Designing a nanobody against a VapC9 PIN-like domain

The surface our binder covers is a greasy patch with a charged rim: phenylalanine side chains on helices in the middle, lysines, arginines and acids around them, and a short loop at one edge. It belongs to the VapC9 PIN-like domain-containing protein of an unclassified Candidatus Micrarchaeota archaeon. VapC proteins are generally known as the toxin half of toxin-antitoxin pairs. Everything here, structures and binding effects alike, is computed; nothing has been measured.

The target sequence: MGNRKDMRKVILDTNFLLIPFKFKIDVFGEIERLVEEPHEILVPSGVIGELLHLQRNRGELGRSANFAFVLLEKMRTEGKVKEIESRGDVDGWIGKFASENEGVIVCTNDIYLKKTLQKMKLKTIVLRERGYLALV

The starting nanobody, our first baseline: EVQLQESGGGLVQAGGSLRLSCAASGSLFNVFFMGWYRQAPGKQREVVAVIFSNDSTAYVDSVKGRFTISRDNAKNTVYLQMNSLKPEDTAVYYCNVEGKGIDGPSEWGKGTLVTVSS

Folding the sequences together gives this model.
């Protein structure tokens, strides 16, 4: 059993959680494949709030958010995802958290957040154009 | 090409049970999940229950402990056992299959009406 300081922190953003319905990818299975080190998967409370807001949209976006919410609750019940408290703008909070903590990997489908994190030399899991997830 | 046909809907009193069936015709390849959605009057279609290719399941909170999704691969059929029905469960229930990946097929049934009277 490893030391908690050695455990990677995998942070999920809102747009990443829309991938399973929209692109039909098992994102949690892909995280397990891509992150070989011991890790925990964390969802900021602000991301949950954004999903609740997105559910009110009509069409595919609303359905994607509704599915994301159901999938996330399953993963929390199974002990595979933990909620952590966040404040303010979600993207800003994620950037700050990643800069203040070692071993953070951010799962995002937001091009601006991705570019910001990569300039900070932080690892990300992103969706590639061919419909697969990659650690970069 | 896959076609989905739901059956088993109807009128039932609160506290009662129904079993919905969804028969898939045609070839099922690389299934990501199959599931049940519902749409109540004036509301958006919402997920009720899904069963993934590895047989794991997920449910919306309002039906946990009351509804069970299952499948019979030999019959290409997915079931939704609905117990302890409430008037709030009144909706058109749709079967759905989603194939893996961006090119995976997305198919929906025509729906079956469930009416739960108080």
């Amino acid at each position: 059993m490893g030391n908690r300081k050695d455990m990677r922190k995998v942070i999920l953003d809102t747009n990443f959680l829309l991938i399973p319905f929209k692109f039909k990818i098992d994102v949690f299975g892909e995280i397990e494949r891509l992150v070989e080190e011991p890790h925990e998967i964390l969802v900021p409370s602000g991301v949950i709030g954004e999903l609740l807001h997105l559910q009110r949209n009509r069409g595919e976006l609303g359905r994607s958010a509704n599915f994301a919410f159901v999938l996330l609750e399953k993963m929390r019940t199974e002990g595979k995802v933990k909620e952590i408290e966040s404040r303010g703008d979600v993207d800003g909070w994620i950037g700050k958290f990643a800069s203040e903590n070692e071993g953070v990997i951010v799962c995002t489908n937001d091009i601006y957040l991705k570019k910001t994190l990569q300039k900070m030399k932080l690892k990300t899991i992103v969706l590639r154009e061919r419909g697969y997830l990659a650690l970069v | 090409e896959v076609q989905l046909q739901e059956s088993g809907g109807g009128l039932v009193q609160a506290g009662g049970s129904l079993r919905l069936s969804c028969a898939a015709s045609g070839s099922l390849f690389n299934v990501f999940f199959m599931g049940w959605y519902r749409q109540a009057p004036g509301k958006q279609r919402e997920v009720v229950a899904v069963i993934f290719s590895n047989d794991s399941t997920a449910y919306v909170d309002s039906v946990k402990g009351r509804f069970t999704i299952s499948r019979d691969n030999a019959k290409n059929t997915v079931y939704l056992q609905m117990n302890s029905l409430k008037p709030e469960d009144t909706a058109v229930y749709y079967c759905n299959v989603e194939g893996k990946g961006i090119d995976g097929p997305s198919e929906w049934g025509k729906g079956t009406l469930v009416t739960v009277s108080s």

Residues are numbered sequentially along each chain, so the nanobody numbers follow no antibody scheme. In the starting model, the binder's Phe33 in CDR1 packs on the target's Phe21 and Phe67, and Phe52 in CDR2 covers Phe67 and Lys74. Phe32 lies over the target's edge loop, from Pro20 to Asp26. In CDR3, Glu98 forms a salt bridge with the target's Lys24, while Gly101, Ile102 and Gly104 make backbone hydrogen bonds to Lys24 or Phe23. Framework residues Gln44 and Val47 hold the target's helix around Arg56 and Asn66.

Our first mutant carries I102P, in CDR3. It ranks lower, so the baseline stays. Ile102 packs on the target's Phe23 and pairs with it backbone to backbone. Pro102 instead touches Phe21 and Glu60, with a backbone hydrogen bond to Arg63, and the whole binder shifts, loosening the contacts of Gln44 and Val47. Probably the new contacts don't repay the lost pairing with Phe23.

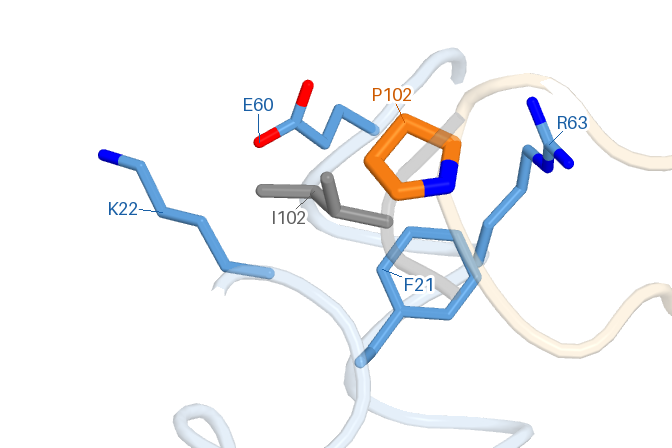
Close-up of I102P, old side chain gray, new one orange, and the target's Phe21, Lys22, Glu60 and Arg63 blue, with the old binder laid onto the new pose. Each close-up shows one of several predicted models, with close polar atoms joined by dashes; the text follows the consensus of the predictions, so the two can differ.

Next comes F32D, in CDR1. This mutant is predicted to bind far worse, and the baseline is unchanged. Phe32 spreads over the target's Pro20, Lys24, Ile25 and Asp26; with aspartate there, the model finds no dependable way to dock the binder. A likely reason is that a small, charged side chain cannot replace the aromatic cover over Pro20 and Ile25.

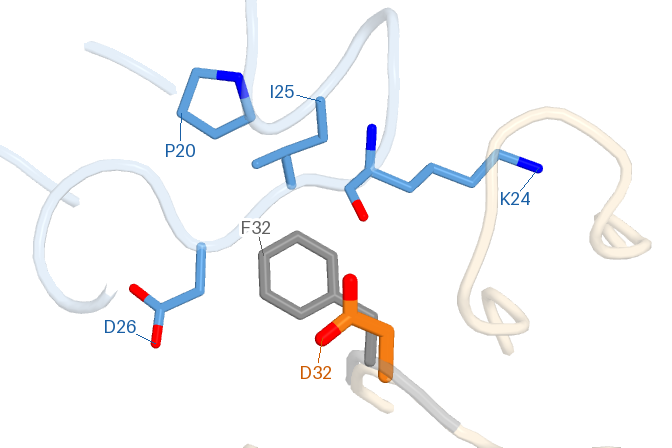
Close-up of F32D, laid onto the earlier design's pose, with the target's Pro20, Lys24, Ile25 and Asp26.

The following mutant has K100Q, in CDR3. The modelled interaction gets stronger, and Gln100 joins the baseline. The contacts explain little of this: both lysine and glutamine only graze the target's Lys24. Elsewhere, Ile102 now also packs on the target's Gly131, and the binder's Asp61 no longer sits close to the like-charged Glu73.

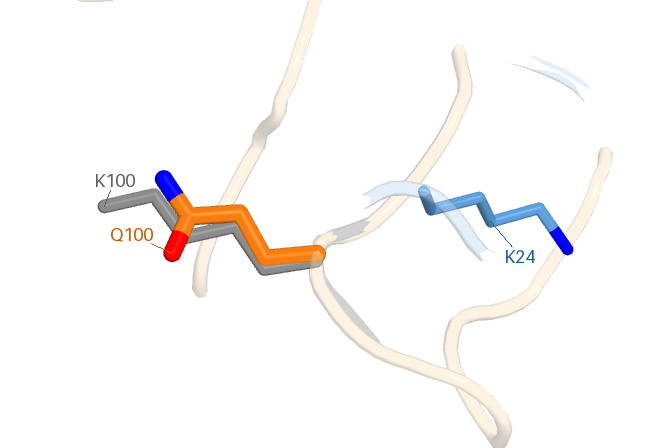
Close-up of K100Q, with the target's Lys24.

On that baseline we try S56Y, in CDR2. The substitution is expected to hurt, and it is dropped. Ser56 hardly meets the target's Lys74, whereas Tyr56 packs on both Lys74 and Glu78. But the binder now docks differently, so the gain is local. Perhaps the bulky ring cannot be fitted here without disturbing the rest.

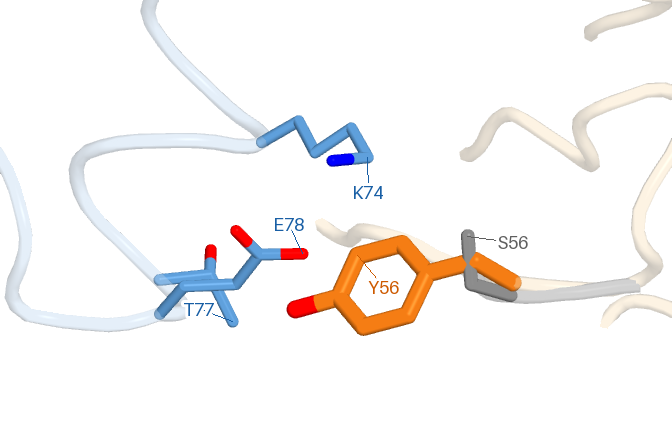
Close-up of S56Y, with the old binder laid onto the new pose and the target's Lys74, Thr77 and Glu78.

Now three substitutions together: F33L in CDR1, S56T in CDR2 and S106T in CDR3. The mutant ranks far lower, and the baseline holds. No reliable docked arrangement emerges. Phe33 is the one with real contacts to lose, on the target's Phe21 and Phe67, while Ser56 and Ser106 only brush Lys74 and Lys24. Still, the trio alone cannot tell us which change is to blame.

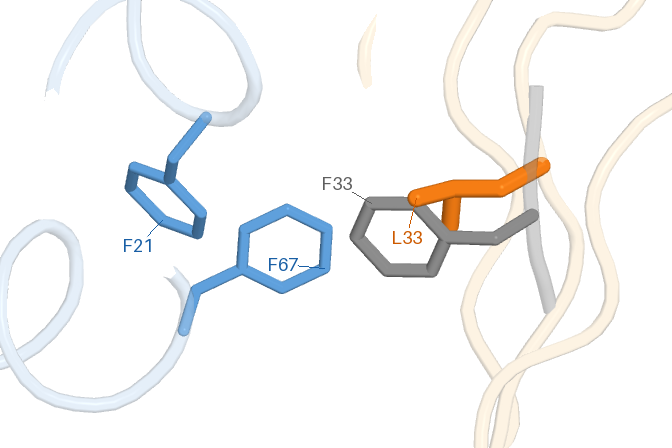
Close-up of F33L, with the target's Phe21 and Phe67.

Another triple follows: T57Y in CDR2, with E98M and G104N in CDR3. It is predicted to be very harmful, so none of it is kept. Met98 packs on the target's Phe21 and Lys24 but gives up glutamate's salt bridge with Lys24. Asn104 keeps the backbone hydrogen bond to Lys24, and Tyr57 adds almost nothing. Ile102 loses its hold on Phe23, which may be costly, though we cannot say which substitution causes that.

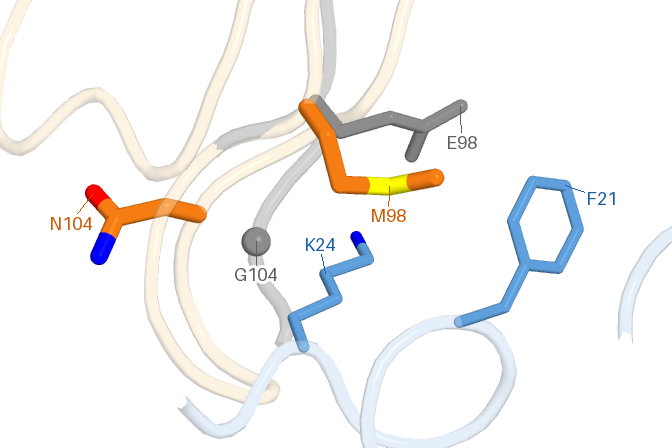
Close-up of E98M and G104N, with the target's Phe21 and Lys24.

We return to position 32, this time with F32Y. This mutant is predicted to bind better, and Tyr32 enters the baseline. The ring still packs on the target's Pro20, Lys24, Ile25 and Asp26, and the side chain adds a hydrogen bond to the backbone of Ile25. Keeping the aromatic cover while adding a polar group plausibly suits this mixed loop.

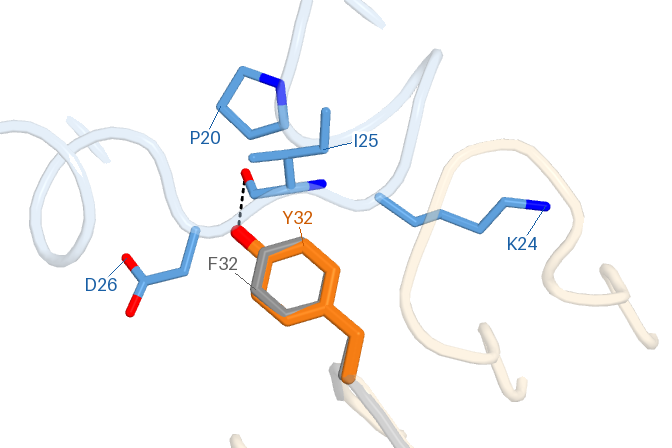
Close-up of F32Y, with the target's Pro20, Lys24, Ile25 and Asp26.

Then F52D and A58E in CDR2 are combined with E98W in CDR3. The modelled interaction gets far weaker, and the baseline survives intact. Before the change, Phe52 packs on the target's Phe67 and Lys74, Ala58 on Lys74, and Glu98 bridges to Lys24. Afterwards the docking is unresolved. Replacing Phe52 with a charged residue beside Phe67 could well contribute, but the three effects are not separated.

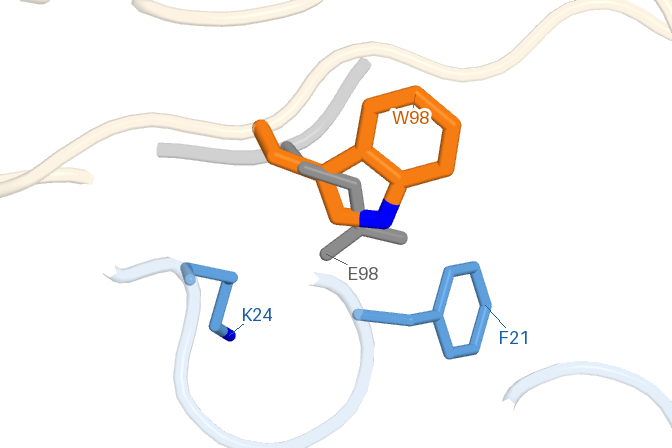
Close-up of E98W, laid onto the earlier design's pose, with the target's Phe21 and Lys24.

G99R is a single substitution in CDR3. It ranks far lower and is not carried forward. The contacts do not show why: residue 99 only skims the target's Lys24 before and after, and Gln44 even gains a hydrogen bond to the backbone of Asn57. One guess is that the loop tolerates a large, charged side chain poorly at this glycine.

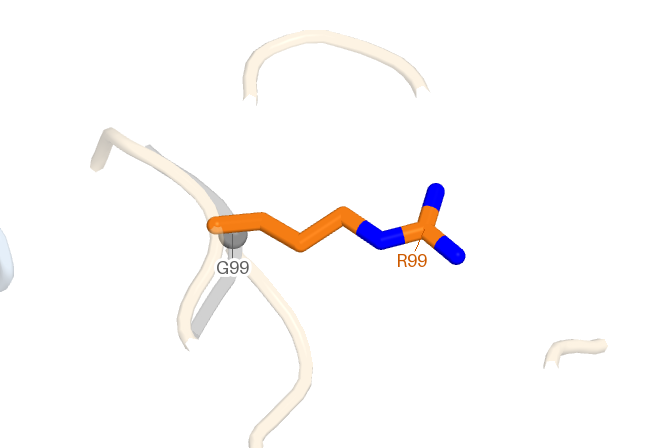
Close-up of G99R, where no target residue is close enough to be drawn.

Two residues along, we test G101D. This mutant too is predicted to bind far worse, leaving the baseline alone. Gly101 pairs backbone to backbone with the target's Lys24, and with aspartate the model no longer settles on a docked position. Opposite charge near Lys24 might sound attractive, yet it does not rescue the mutant; the added side chain may simply be in the way.

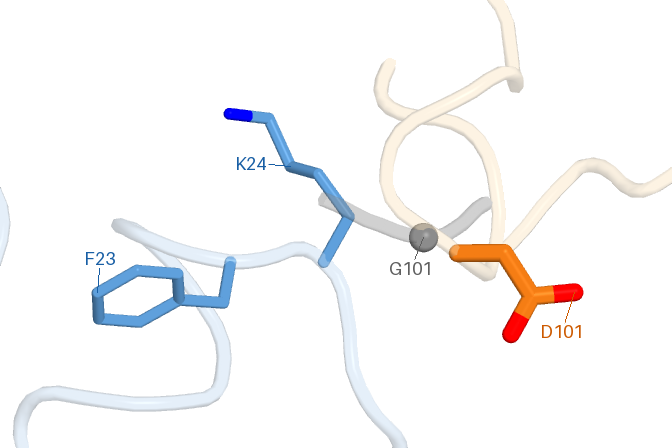
Close-up of G101D, with the target's Phe23 and Lys24.

The third glycine of this loop is changed by G104Q. The substitution is predicted to be harmful, and glycine stays. Gln104 loses the backbone hydrogen bond to the target's Lys24. There is compensation: Ser106 bonds to Lys24, Tyr37 reaches Phe21, and Gln44 bonds to the backbone of Asn57. But Phe33 slips off Phe21 and Gln44 off Arg56, and on balance these losses seem to matter more.

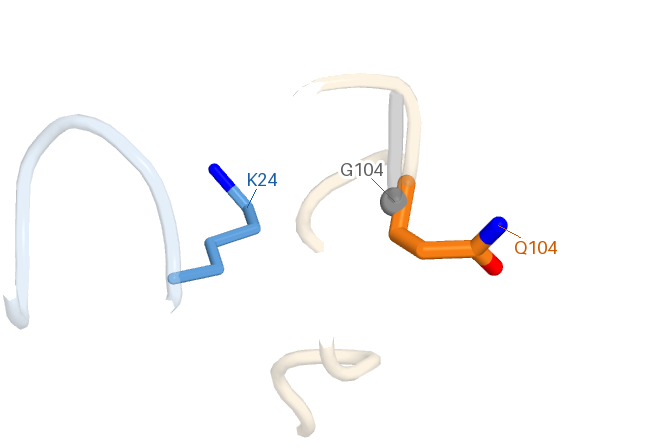
Close-up of G104Q, with the target's Lys24.

F33L now comes back alone. It is expected to hurt badly, and the baseline keeps its phenylalanine. Leu33 still packs on the target's Phe67 but no longer on Phe21. Tyr37 moves onto Phe21, while Tyr32 loses Pro20. The smaller, non-aromatic side chain probably fills this pocket less well. So F33L by itself is enough for a large predicted loss, which makes it a strong suspect in the earlier triple.

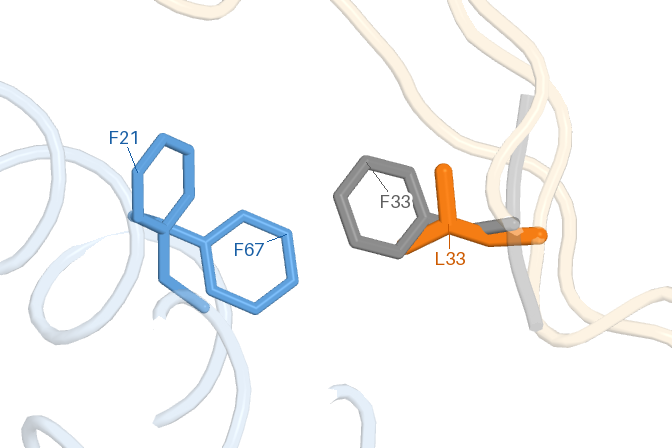
Close-up of F33L as a single substitution, with the target's Phe21 and Phe67.

The next mutant joins F33W in CDR1 to Q100F and G104D in CDR3. It ranks far below the baseline, which does not change. The binder docks differently: Trp33 packs on the target's Phe67 and Val70 but not Phe21, Phe100 packs on Lys24, and Asp104 forms a salt bridge with Lys24 plus a backbone hydrogen bond to Arg63. So new contacts, even a salt bridge, don't guarantee a better prediction. Which substitution moves the binder is unclear.

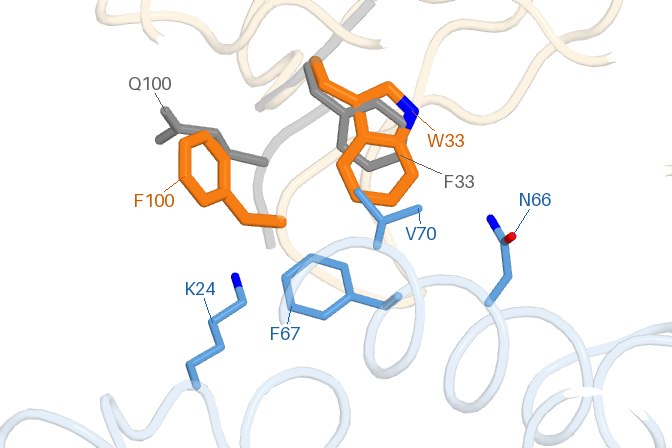
Close-up of F33W and Q100F, with the old binder laid onto the new pose and the target's Lys24, Asn66, Phe67 and Val70.

Here N54D in CDR2 is paired with E98R and S106D in CDR3. The trio is predicted to be helpful, and all three substitutions join the baseline. Arg98 gives up the salt bridge and sits near the like-charged Lys24 of the target, yet it packs on Phe21 and hydrogen-bonds to its backbone. That may outweigh the repulsion. Tyr37 also reaches Phe21, Phe52 reaches Leu71, and Ile102 adds a backbone hydrogen bond to Lys24. Asp54 and Asp106 have no lasting contact with the target, so their share is unknown.

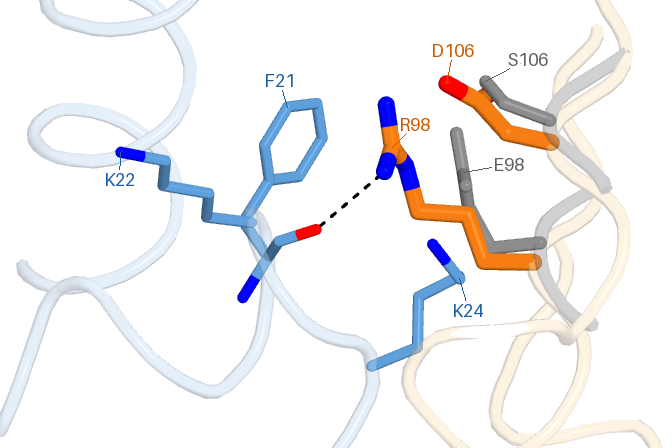
Close-up of E98R and S106D, with the target's Phe21, Lys22 and Lys24.

On the updated baseline we combine F33V in CDR1 with G99D and I102D in CDR3. The mutant is predicted to bind far worse, and is set aside. The model offers no trustworthy docking. At stake are Phe33's packing on the target's Phe21 and Phe67, and Ile102's on Phe23 and Gly131. Trading two greasy side chains for a smaller one and a charged one is a plausible cause, but the shares of the three stay unresolved.

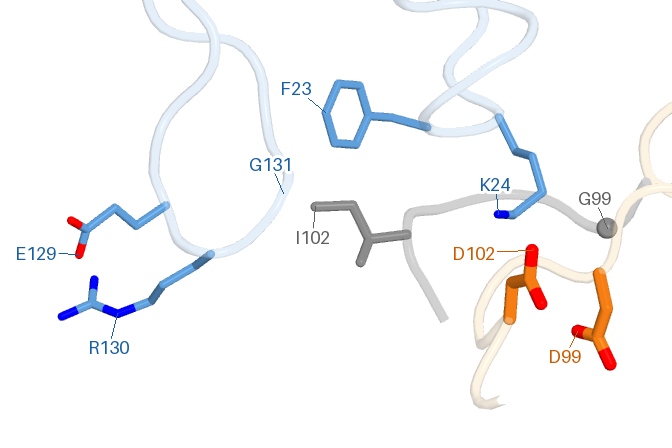
Close-up of I102D and G99D, laid onto the earlier design's pose, with the target's Phe23, Lys24, Glu129, Arg130 and Gly131.

F29S in CDR1 is tried with Q100R and P105I in CDR3. Taken together they are predicted to be harmless, with no real change in rank, and the baseline remains as it is. Residue 29 has no steady contact with the target in either version. Residue 100 only grazes Lys24 and Asp26, and residue 105 only Lys24. Little contact changes, which fits the flat result, though small opposing effects could be hidden.

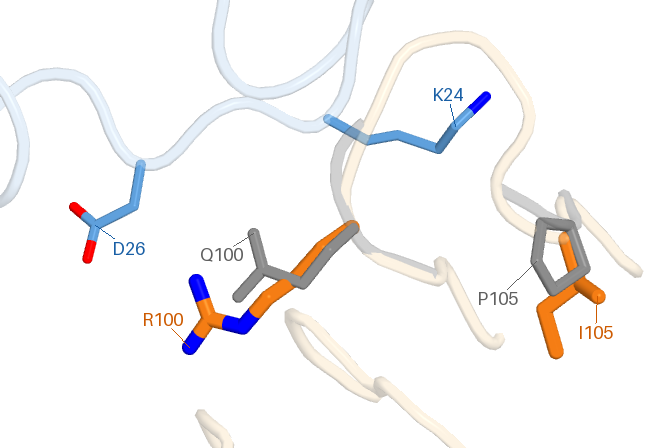
Close-up of Q100R and P105I, with the target's Lys24 and Asp26.

We also test F52Q and T57Y in CDR2 with P105Q in CDR3. The modelled interaction gets far weaker, so the baseline stands. Phe52 packs on the target's Phe67, Leu71 and Lys74; in the mutant the binder docks elsewhere, and Gln52 meets the target's Leu52 instead. Tyr57 packs on and hydrogen-bonds to Arg56, with a backbone hydrogen bond to Gln55, while Gln105 touches nothing steadily. Losing the aromatic at 52 may loosen the original docking, but the trio doesn't prove it.

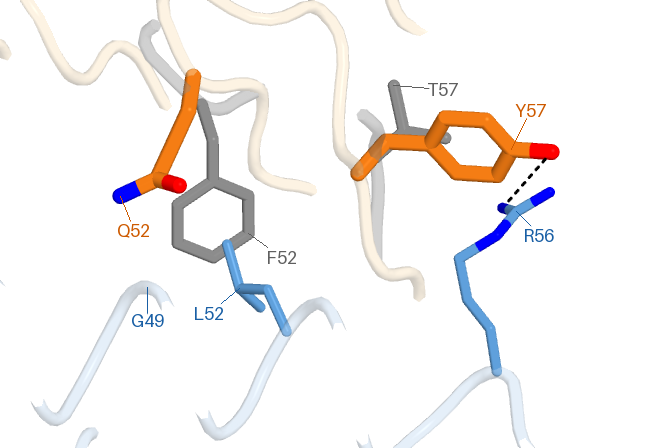
Close-up of F52Q and T57Y, with the old binder laid onto the new pose and the target's Gly49, Leu52 and Arg56.

That leaves the baseline with F32Y, N54D, E98R, K100Q and S106D as the best design overall, predicted to bind far better than the starting nanobody.

The final sequence: EVQLQESGGGLVQAGGSLRLSCAASGSLFNVYFMGWYRQAPGKQREVVAVIFSDDSTAYVDSVKGRFTISRDNAKNTVYLQMNSLKPEDTAVYYCNVRGQGIDGPDEWGKGTLVTVSS

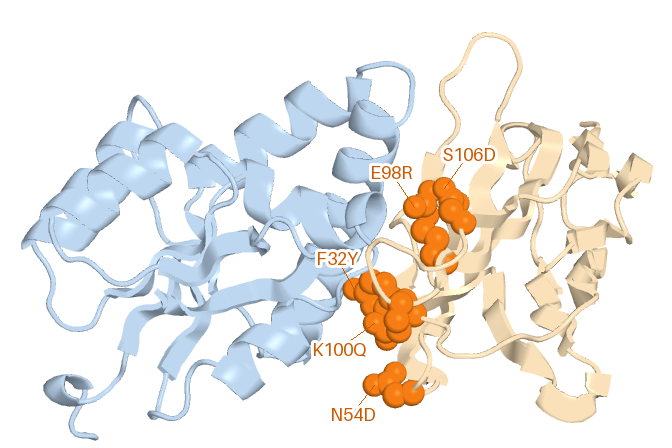
The whole final complex, target pale blue and binder pale orange, with the side chains that differ from the start as orange spheres.

So what does this target want from a binder? The predictions favor an aromatic core. Position 33 wants phenylalanine against the target's Phe21 and Phe67: leucine alone costs a great deal, and valine and tryptophan fare no better in combinations. Position 52 probably wants phenylalanine too, over Phe67, Leu71 and Lys74, though its replacements were only tested in company. Position 32 favors an aromatic with a polar edge, tyrosine over phenylalanine, and aspartate is best avoided. The tyrosine's hydrogen bond to Ile25 is not seen in the final model, so its role is uncertain.

In CDR3, the predictions favor keeping glycine at 99, 101 and 104, and isoleucine at 102, where its backbone and side chain both meet Phe23. At 98, a long side chain that reaches Phe21 and its backbone looks promising, but arginine arrived with two other changes, and methionine and tryptophan appeared only in losing combinations. Position 100 favors glutamine over lysine, for no clear reason, and arginine there seems tolerated.

What to avoid is charge or lost bulk in the greasy center, side chains on the CDR3 glycines, and a bulky tyrosine at 56. Above all, a new contact is worth little if the binder must give up its grip on Phe21, Phe23 and Phe67 to make it.